The target is a DUF4362 domain-containing protein from Bacillus weihaiensis.

Target sequence: MNENELSRGVSSDFIPSVEDIVDSHGDIRNLETFFTYLEKVSEKVPETIRVVKYTTEGAPIIHDLAYDGENHIISTIDSTRDEFGQGDISRAICKSIEKEEMVDRTDYSLSGCDVVEHDRLILVEWE

Starting binder sequence: NKMTVEEFKKLLEKEAAKFLSEESREEFKEALKEHEKLLAKAAELISKFSREEIEEIAKNFAYDLFVAIREGNPEEEIKRFIKYLKKKLKQ

Predicted complex (target, then binder):
């Protein structure tokens, strides 16, 4: 790997902001920010959050959720740093975030997306 | 000491039991059975790590595999894990 590739690897050295929700294999930073977002959506107040997840190899997958204040959540998944995926930016318009409560966890998923690959888990909250 | 695939599967089930309901544990167990051949390769590779490393790696992988099962991609996640183990062993 040459210096230019390391520099492009440095450009893939994405650093989450302090406000970002970061999911490190189930260890979630700023989970309270996610719950505040859900309140904004229920109150029909526009709001955007960023959820950063990591692949097994440590590449960030950046998931932005932009609620428009009405009926839509714009979901943007940036996997450009994932060498094993499509390596692109995928965008969908989704209807809702669904909550599924289990004995030991709550799953939060996007639903009603016009790109089906966006109908997926956002976060898992453990009890 | 070489870890068998059965020992590795039990380790993953133990780690998954810390966060999965009983129903989800059965789904997880069935996914392990379905992909046993790939998991045998993973078990061979992870045997080359220290005991402390194995516990940490298995904890993270059990979670990542659960997410992959939920998203319909467990085979691909196991293949990515194998590549990760190979890369880590080169370091």
């Amino acid at each position: 790997m040459n210096e230019n590739e390391l520099s492009r690897g440095v450009s893939s050295d994405f650093i989450p902001s302090v406000e970002d929700i970061v999911d490190s294999h189930g260890d979630i930073r700023n989970l309270e920010t996610f719950f505040t977002y859900l309140e904004k959506v229920s109150e029909k107040v526009p709001e955007t959050i960023r959820v950063v997840k990591y692949t097994t190899e440590g590449a960030p997958i950046i998931h932005d959720l932009a609620y428009d204040g009405e009926n839509h959540i714009i979901s943007t998944i940036d996997s450009t740093r994932d060498e094993f995926g499509q390596g692109d930016i995928s965008r969908a318009i989704c209807k809702s975030i669904e909550k599924e409560e289990m004995v030991d966890r709550t799953d939060y998923s996007l639903s009603g997306c016009d790109v089906v690959e966006h109908d997926r888990l956002i976060l898992v909250e453990w009890e | 000491n070489k870890m068998t695939v059965e020992e590795f599967k039990k380790l993953l089930e133990k780690e998954a039991a810390k966060f999965l309901s009983e129903e989800s544990r059965e789904e997880f167990k069935e996914a392990l059975k379905e992909h046993e051949k790939l998991l045998a390769k993973a078990a061979e590779l992870i045997s080359k790590f220290s005991r402390e490393e194995i516990e940490e790696i298995a904890k993270n992988f059990a979670y990542d595999l659960f997410v992959a099962i939920r998203e319909g991609n467990p085979e691909e996640e196991i293949k990515r894990f194998i590549k990760y183990l190979k890369k880590k062993l080169k370091q």

Every structure and outcome here comes from prediction, and none has been measured.

What happens when the starting binder, which cannot be placed reliably on the target, takes S21D in a loop and R80M in helix 4?

Result: The mutant is predicted to bind worse, so the start remains the working design. Its placement is also uncertain, leaving no contacts to explain the drop.

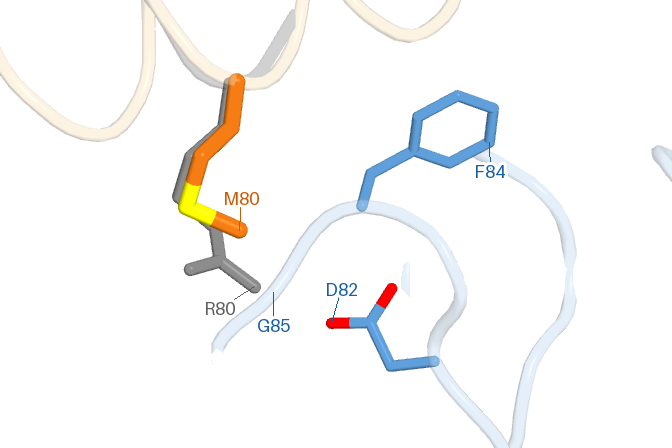
R80M, with the old binder laid onto the new pose, the old side chain gray, the new one orange, and target D82, F84 and G85 blue. Dashes in these pictures mark polar contacts in a single prediction; the discussion ignores those that don't recur across predictions.

How does the binder fare with L20M in the same loop and Y84Q in helix 4, where neither old residue has defined contacts?

Result: It is inferior by the score, and neither replacement is kept. The model again finds no dependable arrangement, so the cause is unclear.

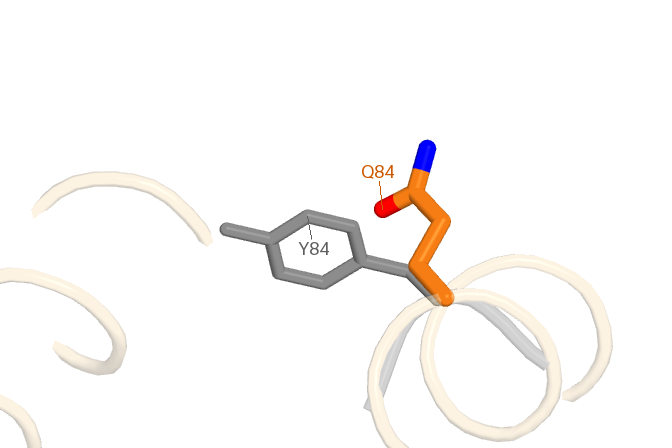
Y84Q, with the old binder laid onto the new pose and no target residue near enough to draw.

What about K48R in helix 2 and Y63H in helix 3, two more binder positions without defined partners?

Result: Predicted affinity is far higher, and this becomes the working design. The binder now has a clear placement. Its H63 lies against target H25, G26 and W126, hydrogen bonding to W126 and the H25 backbone. Binder R48 makes no lasting contact, so the compact histidine ring, able to donate and accept hydrogen bonds, is the likelier cause, though it is not tested alone.

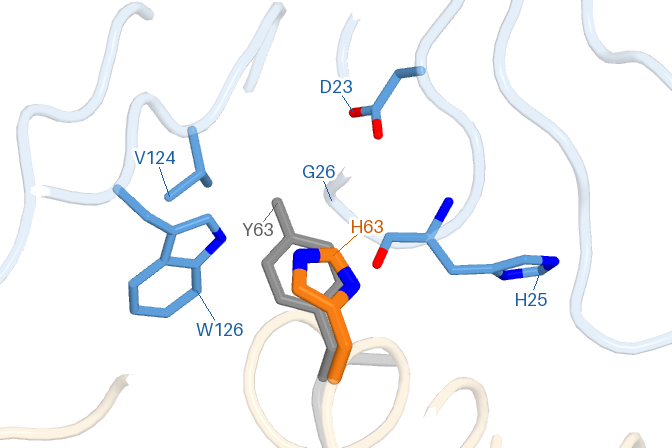
Y63H among target D23, H25, G26, V124 and W126.

Binder N60, in helix 3, rests against target H25. What does N60A do?

Result: The modelled interface deteriorates sharply, and N60 stays. Alanine still touches H25, but binder E77 and Y84 lose contact with target T56, while binder D64 gains a hydrogen bond to its backbone. Removing the polar group may shift how the helices sit.

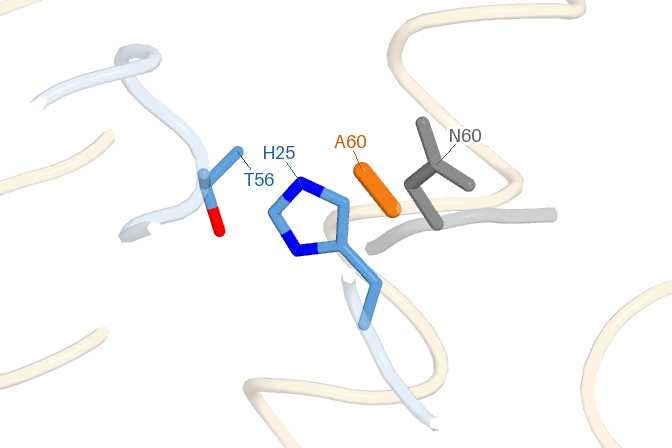
N60A near target H25 and T56.

What if the same neighbor of target H25 takes N60T, along with E76N at a helix 4 position with no persistent contact?

Result: The modelled interaction gets stronger, and both replacements are carried forward. Binder T60 still meets H25, and N76 remains unengaged. A shorter polar side chain may suit position 60, though removing a negative charge at 76 could also help.

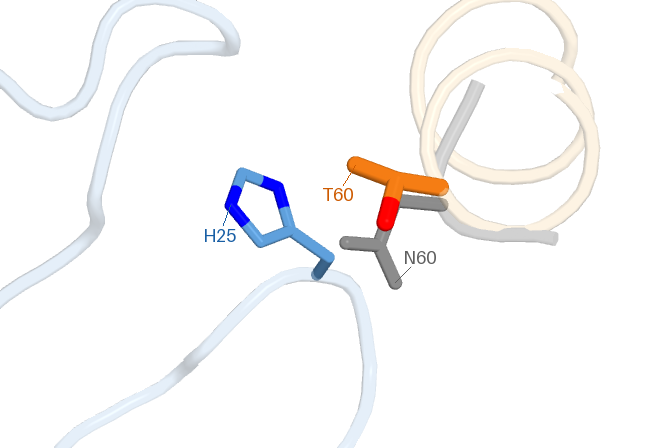
N60T beside target H25.

Binder T60 touches target H25, while binder R80 forms salt bridges with target E57 and D82, leans on F84 and hydrogen bonds to its backbone. How do T60I and R80Y fare together?

Result: Predicted affinity is much lower, and the pair is dropped. The binder's placement becomes uncertain. Tyrosine cannot replace the salt bridges and isoleucine lacks threonine's hydroxyl, so either could be responsible.

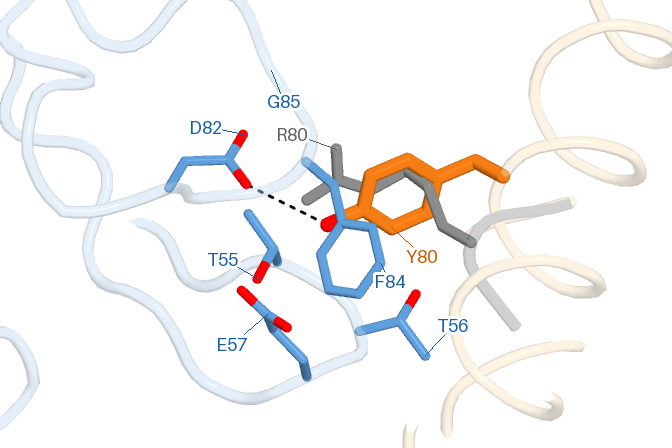
R80Y with target T55, T56, E57, D82, F84 and G85.

Binder F19, in helix 1, lies against target W126, and binder S24, in helix 2, hydrogen bonds to target D104 and R105. What follows from F19D with S24T?

Result: The mutant is predicted to bind worse and is set aside. T24 preserves the hydrogen bonds, but D19 only grazes D104, and binder H63 also loses its hold on W126. Stripping aromatic cover from that tryptophan seems the likelier problem, although the replacements are not separated.

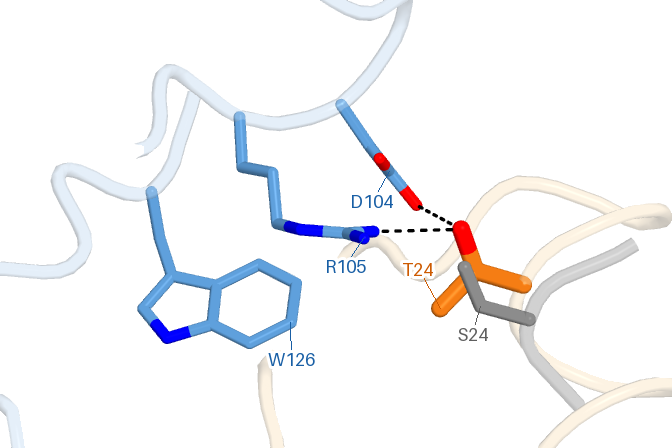
S24T beside target D104, R105 and W126.

The binder's loop residue L20 also contacts target W126. What is the effect of L20F?

Result: The modelled interaction gets much weaker, so leucine stays. No reliable arrangement emerges, perhaps because the larger, rigid ring does not fit beside the tryptophan.

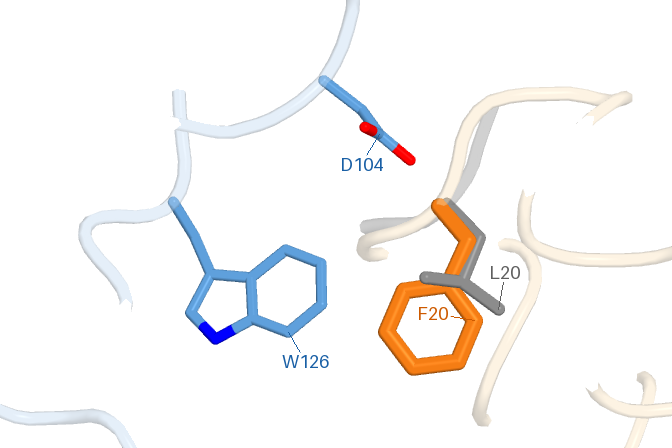
L20F near target D104 and W126.

In binder helix 4, E77 hydrogen bonds to target T56 and K83 rests on target F84. What do E77P and K83R bring?

Result: Predicted affinity is lower, and the working design is unchanged. R83 keeps the F84 contact, but P77 no longer engages the target. The missing hydrogen bond and proline's tendency to disturb helices are plausible causes.

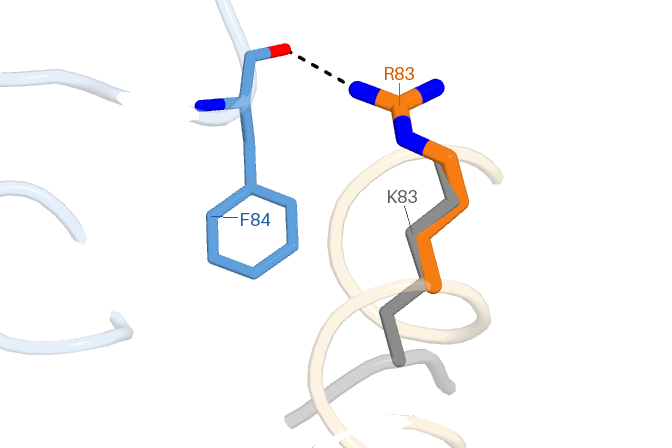
K83R next to target F84.

In binder helix 3, D64 hydrogen bonds to target H25 and T56, and E71 touches target L121. How does D64K with E71N compare?

Result: It is far inferior by the score and is discarded. The model can no longer place the binder with confidence. Lysine cannot accept hydrogen bonds as aspartate does, which may explain this, though E71N could contribute.

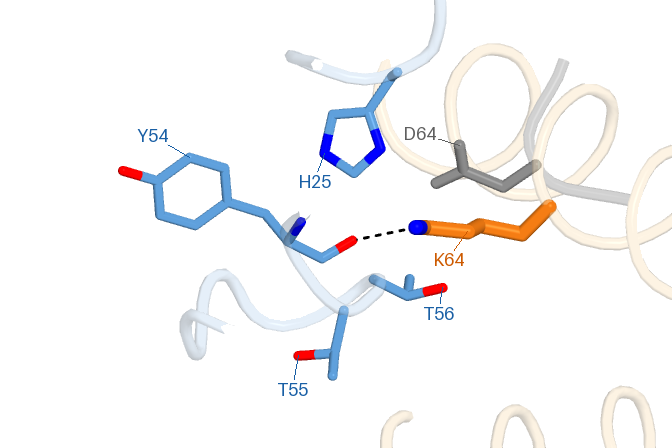
D64K with target H25, Y54, T55 and T56.

Binder F81, in helix 4, sits against target T56. What happens with F81L?

Result: The modelled interface improves, and L81 joins the working design. Leucine has no consistent target contact itself, but binder Y84 and K87 now reach target F84. The smaller side chain may let helix 4 settle more comfortably against that target loop.

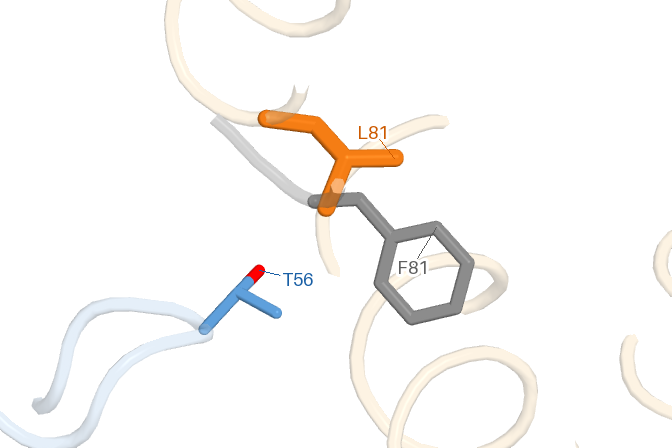
F81L near target T56.

Binder D64 hydrogen bonds to target H25 and T56, including the T56 backbone. Binder R70, also in helix 3, forms salt bridges with target E100 and D107 while lying against the like-charged R105. What comes of D64Y with R70Y?

Result: The mutant is predicted to bind far worse and is not kept. Its position on the target is unresolved. Two bulky, neutral rings probably cannot reproduce those polar networks, but the share of each is unknown.

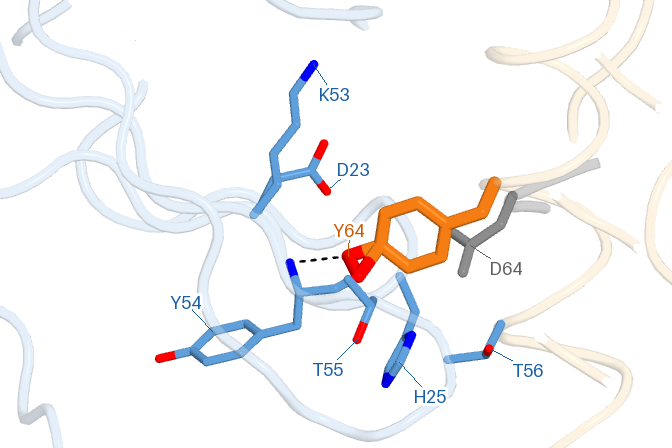
D64Y among target D23, H25, K53, Y54, T55 and T56.

What about T60Q with D64N, where both old binder residues meet target H25 and D64 also hydrogen bonds to target T56?

Result: The modelled interface deteriorates greatly, and both replacements are dropped. Q60 still touches H25, and N64 bonds to H25 and T56 but misses the T56 backbone. Binder H63 loses its contacts with target G26 and its hydrogen bond to target W126. Extra length at 60 or lost charge at 64 may disturb this cluster.

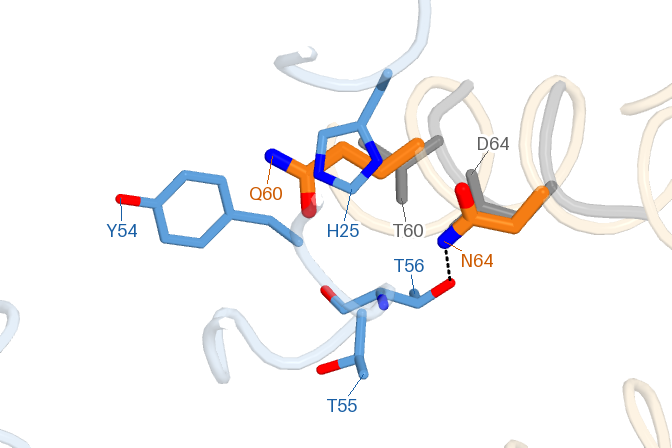
D64N and T60Q beside target H25, Y54, T55 and T56.

How does D64S alone fare at the binder position that hydrogen bonds to target H25 and T56?

Result: Predicted affinity is far lower, so aspartate stays. The binder loses its defined placement. Serine is polar, but probably lacks the reach or charge to hold both partners.

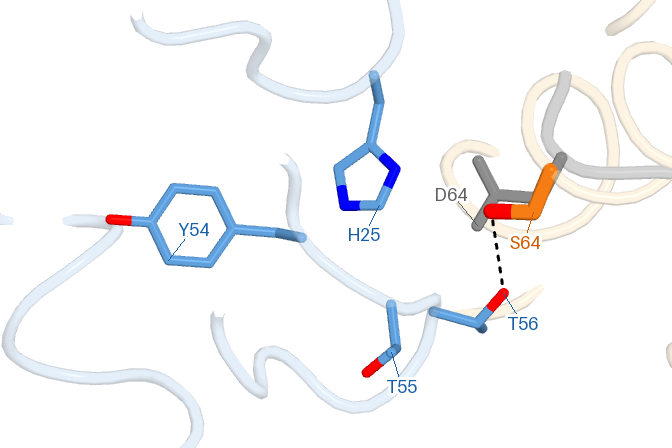
D64S with target H25, Y54, T55 and T56.

What does D64I do at this same link to target H25 and T56?

Result: The modelled interaction gets far weaker, and the mutant is set aside. Isoleucine nestles against target H25, T55 and T56 without hydrogen bonding, and binder H63 loses its bonds to target G26 and W126. Nonpolar contact appears to be a poor substitute for the carboxylate's network.

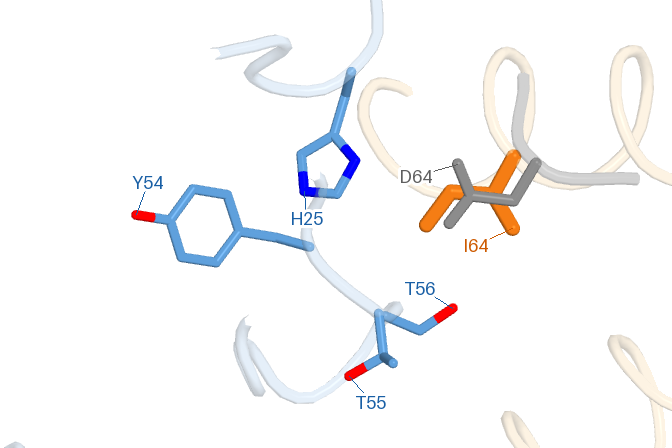
D64I against target H25, Y54, T55 and T56.

Binder T60 leans on target H25. What changes with T60S?

Result: The mutant is predicted to bind better and becomes the working design. Serine keeps the H25 contact. Binder F61 now touches target T56 and binder R80 lies against target E57, although binder E77 nears the like-charged E57 and binder K87 leaves target F84. Shedding a methyl group while keeping the hydroxyl may allow a closer fit.

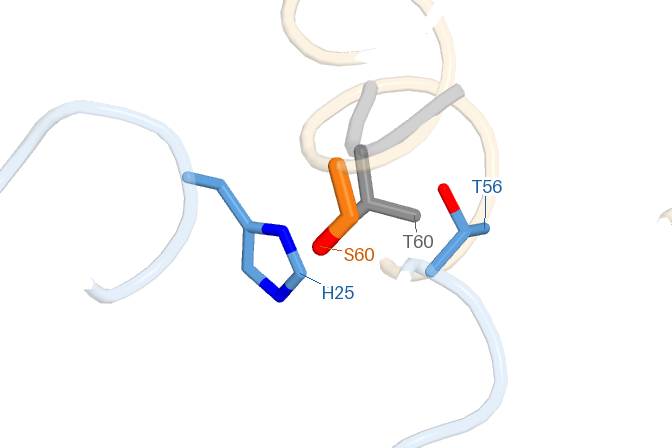
T60S near target H25 and T56.

Binder S24 hydrogen bonds to target D104. Binder R80 forms salt bridges with target E57 and D82, lies against E57 and F84, and hydrogen bonds to the F84 backbone. What do S24H and R80N do together?

Result: Predicted affinity is much lower, and the working design keeps S24 and R80. The model no longer settles on a position for the binder. Asparagine is short and uncharged, so it probably cannot bridge the two acidic residues, while histidine may be too bulky beside D104. Either replacement could account for the loss.

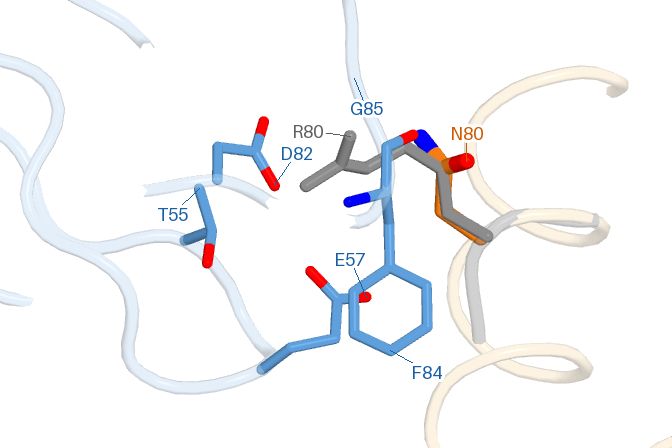
R80N, with the mutant laid onto the earlier design's pose, near target T55, E57, D82, F84 and G85.

Binder F61, in helix 3, contacts target T56. How does F61Y compare?

Result: It is inferior by the score, and phenylalanine stays. Tyrosine touches T56 too, so the contacts do not explain the loss.

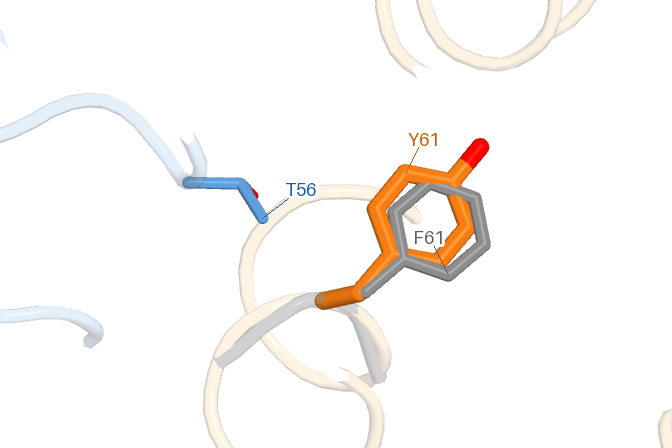
F61Y beside target T56.

The best design overall carries K48R, N60S, Y63H, E76N and F81L. It is predicted to bind far better than the start, with a confidently modelled interface.

Final binder sequence: NKMTVEEFKKLLEKEAAKFLSEESREEFKEALKEHEKLLAKAAELISRFSREEIEEIAKSFAHDLFVAIREGNPENEIKRLIKYLKKKLKQ

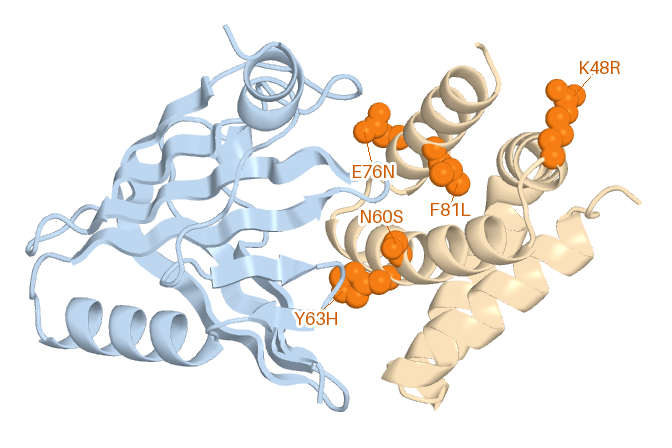
The whole final complex, with the target pale blue, the binder pale orange and side chains that differ from the start as orange spheres.

What does this target want from a binder?

The predictions favor a closely fitted polar center on binder helix 3. Histidine at 63 hydrogen bonds to target W126 and the backbone of H25 and G26, and aspartate at 64 holds target H25 and T56. Position 60 does best with a small polar side chain, serine above all, and 61 prefers phenylalanine to tyrosine.

On one flank, the favored design covers target W126 with the binder's nonpolar F19, L20 and F66. Binder S21 and S24 hydrogen bond to target D104, binder R70 pairs with target E100 and D107, and binder E71 bonds to the backbone of target L121. On the other flank, binder R80 pairs with target E57 and D82, binder K87 with target E83, and binder K83 and Y84 rest on target F84. Leucine is favored over phenylalanine at binder position 81, even without steady contact.

The predictions argue against replacing binder D64, and against alanine at 60 or phenylalanine at 20. Losing binder F19, S24, R70 or R80, or putting proline at 77, also looks unfavorable, though that evidence comes only from paired replacements.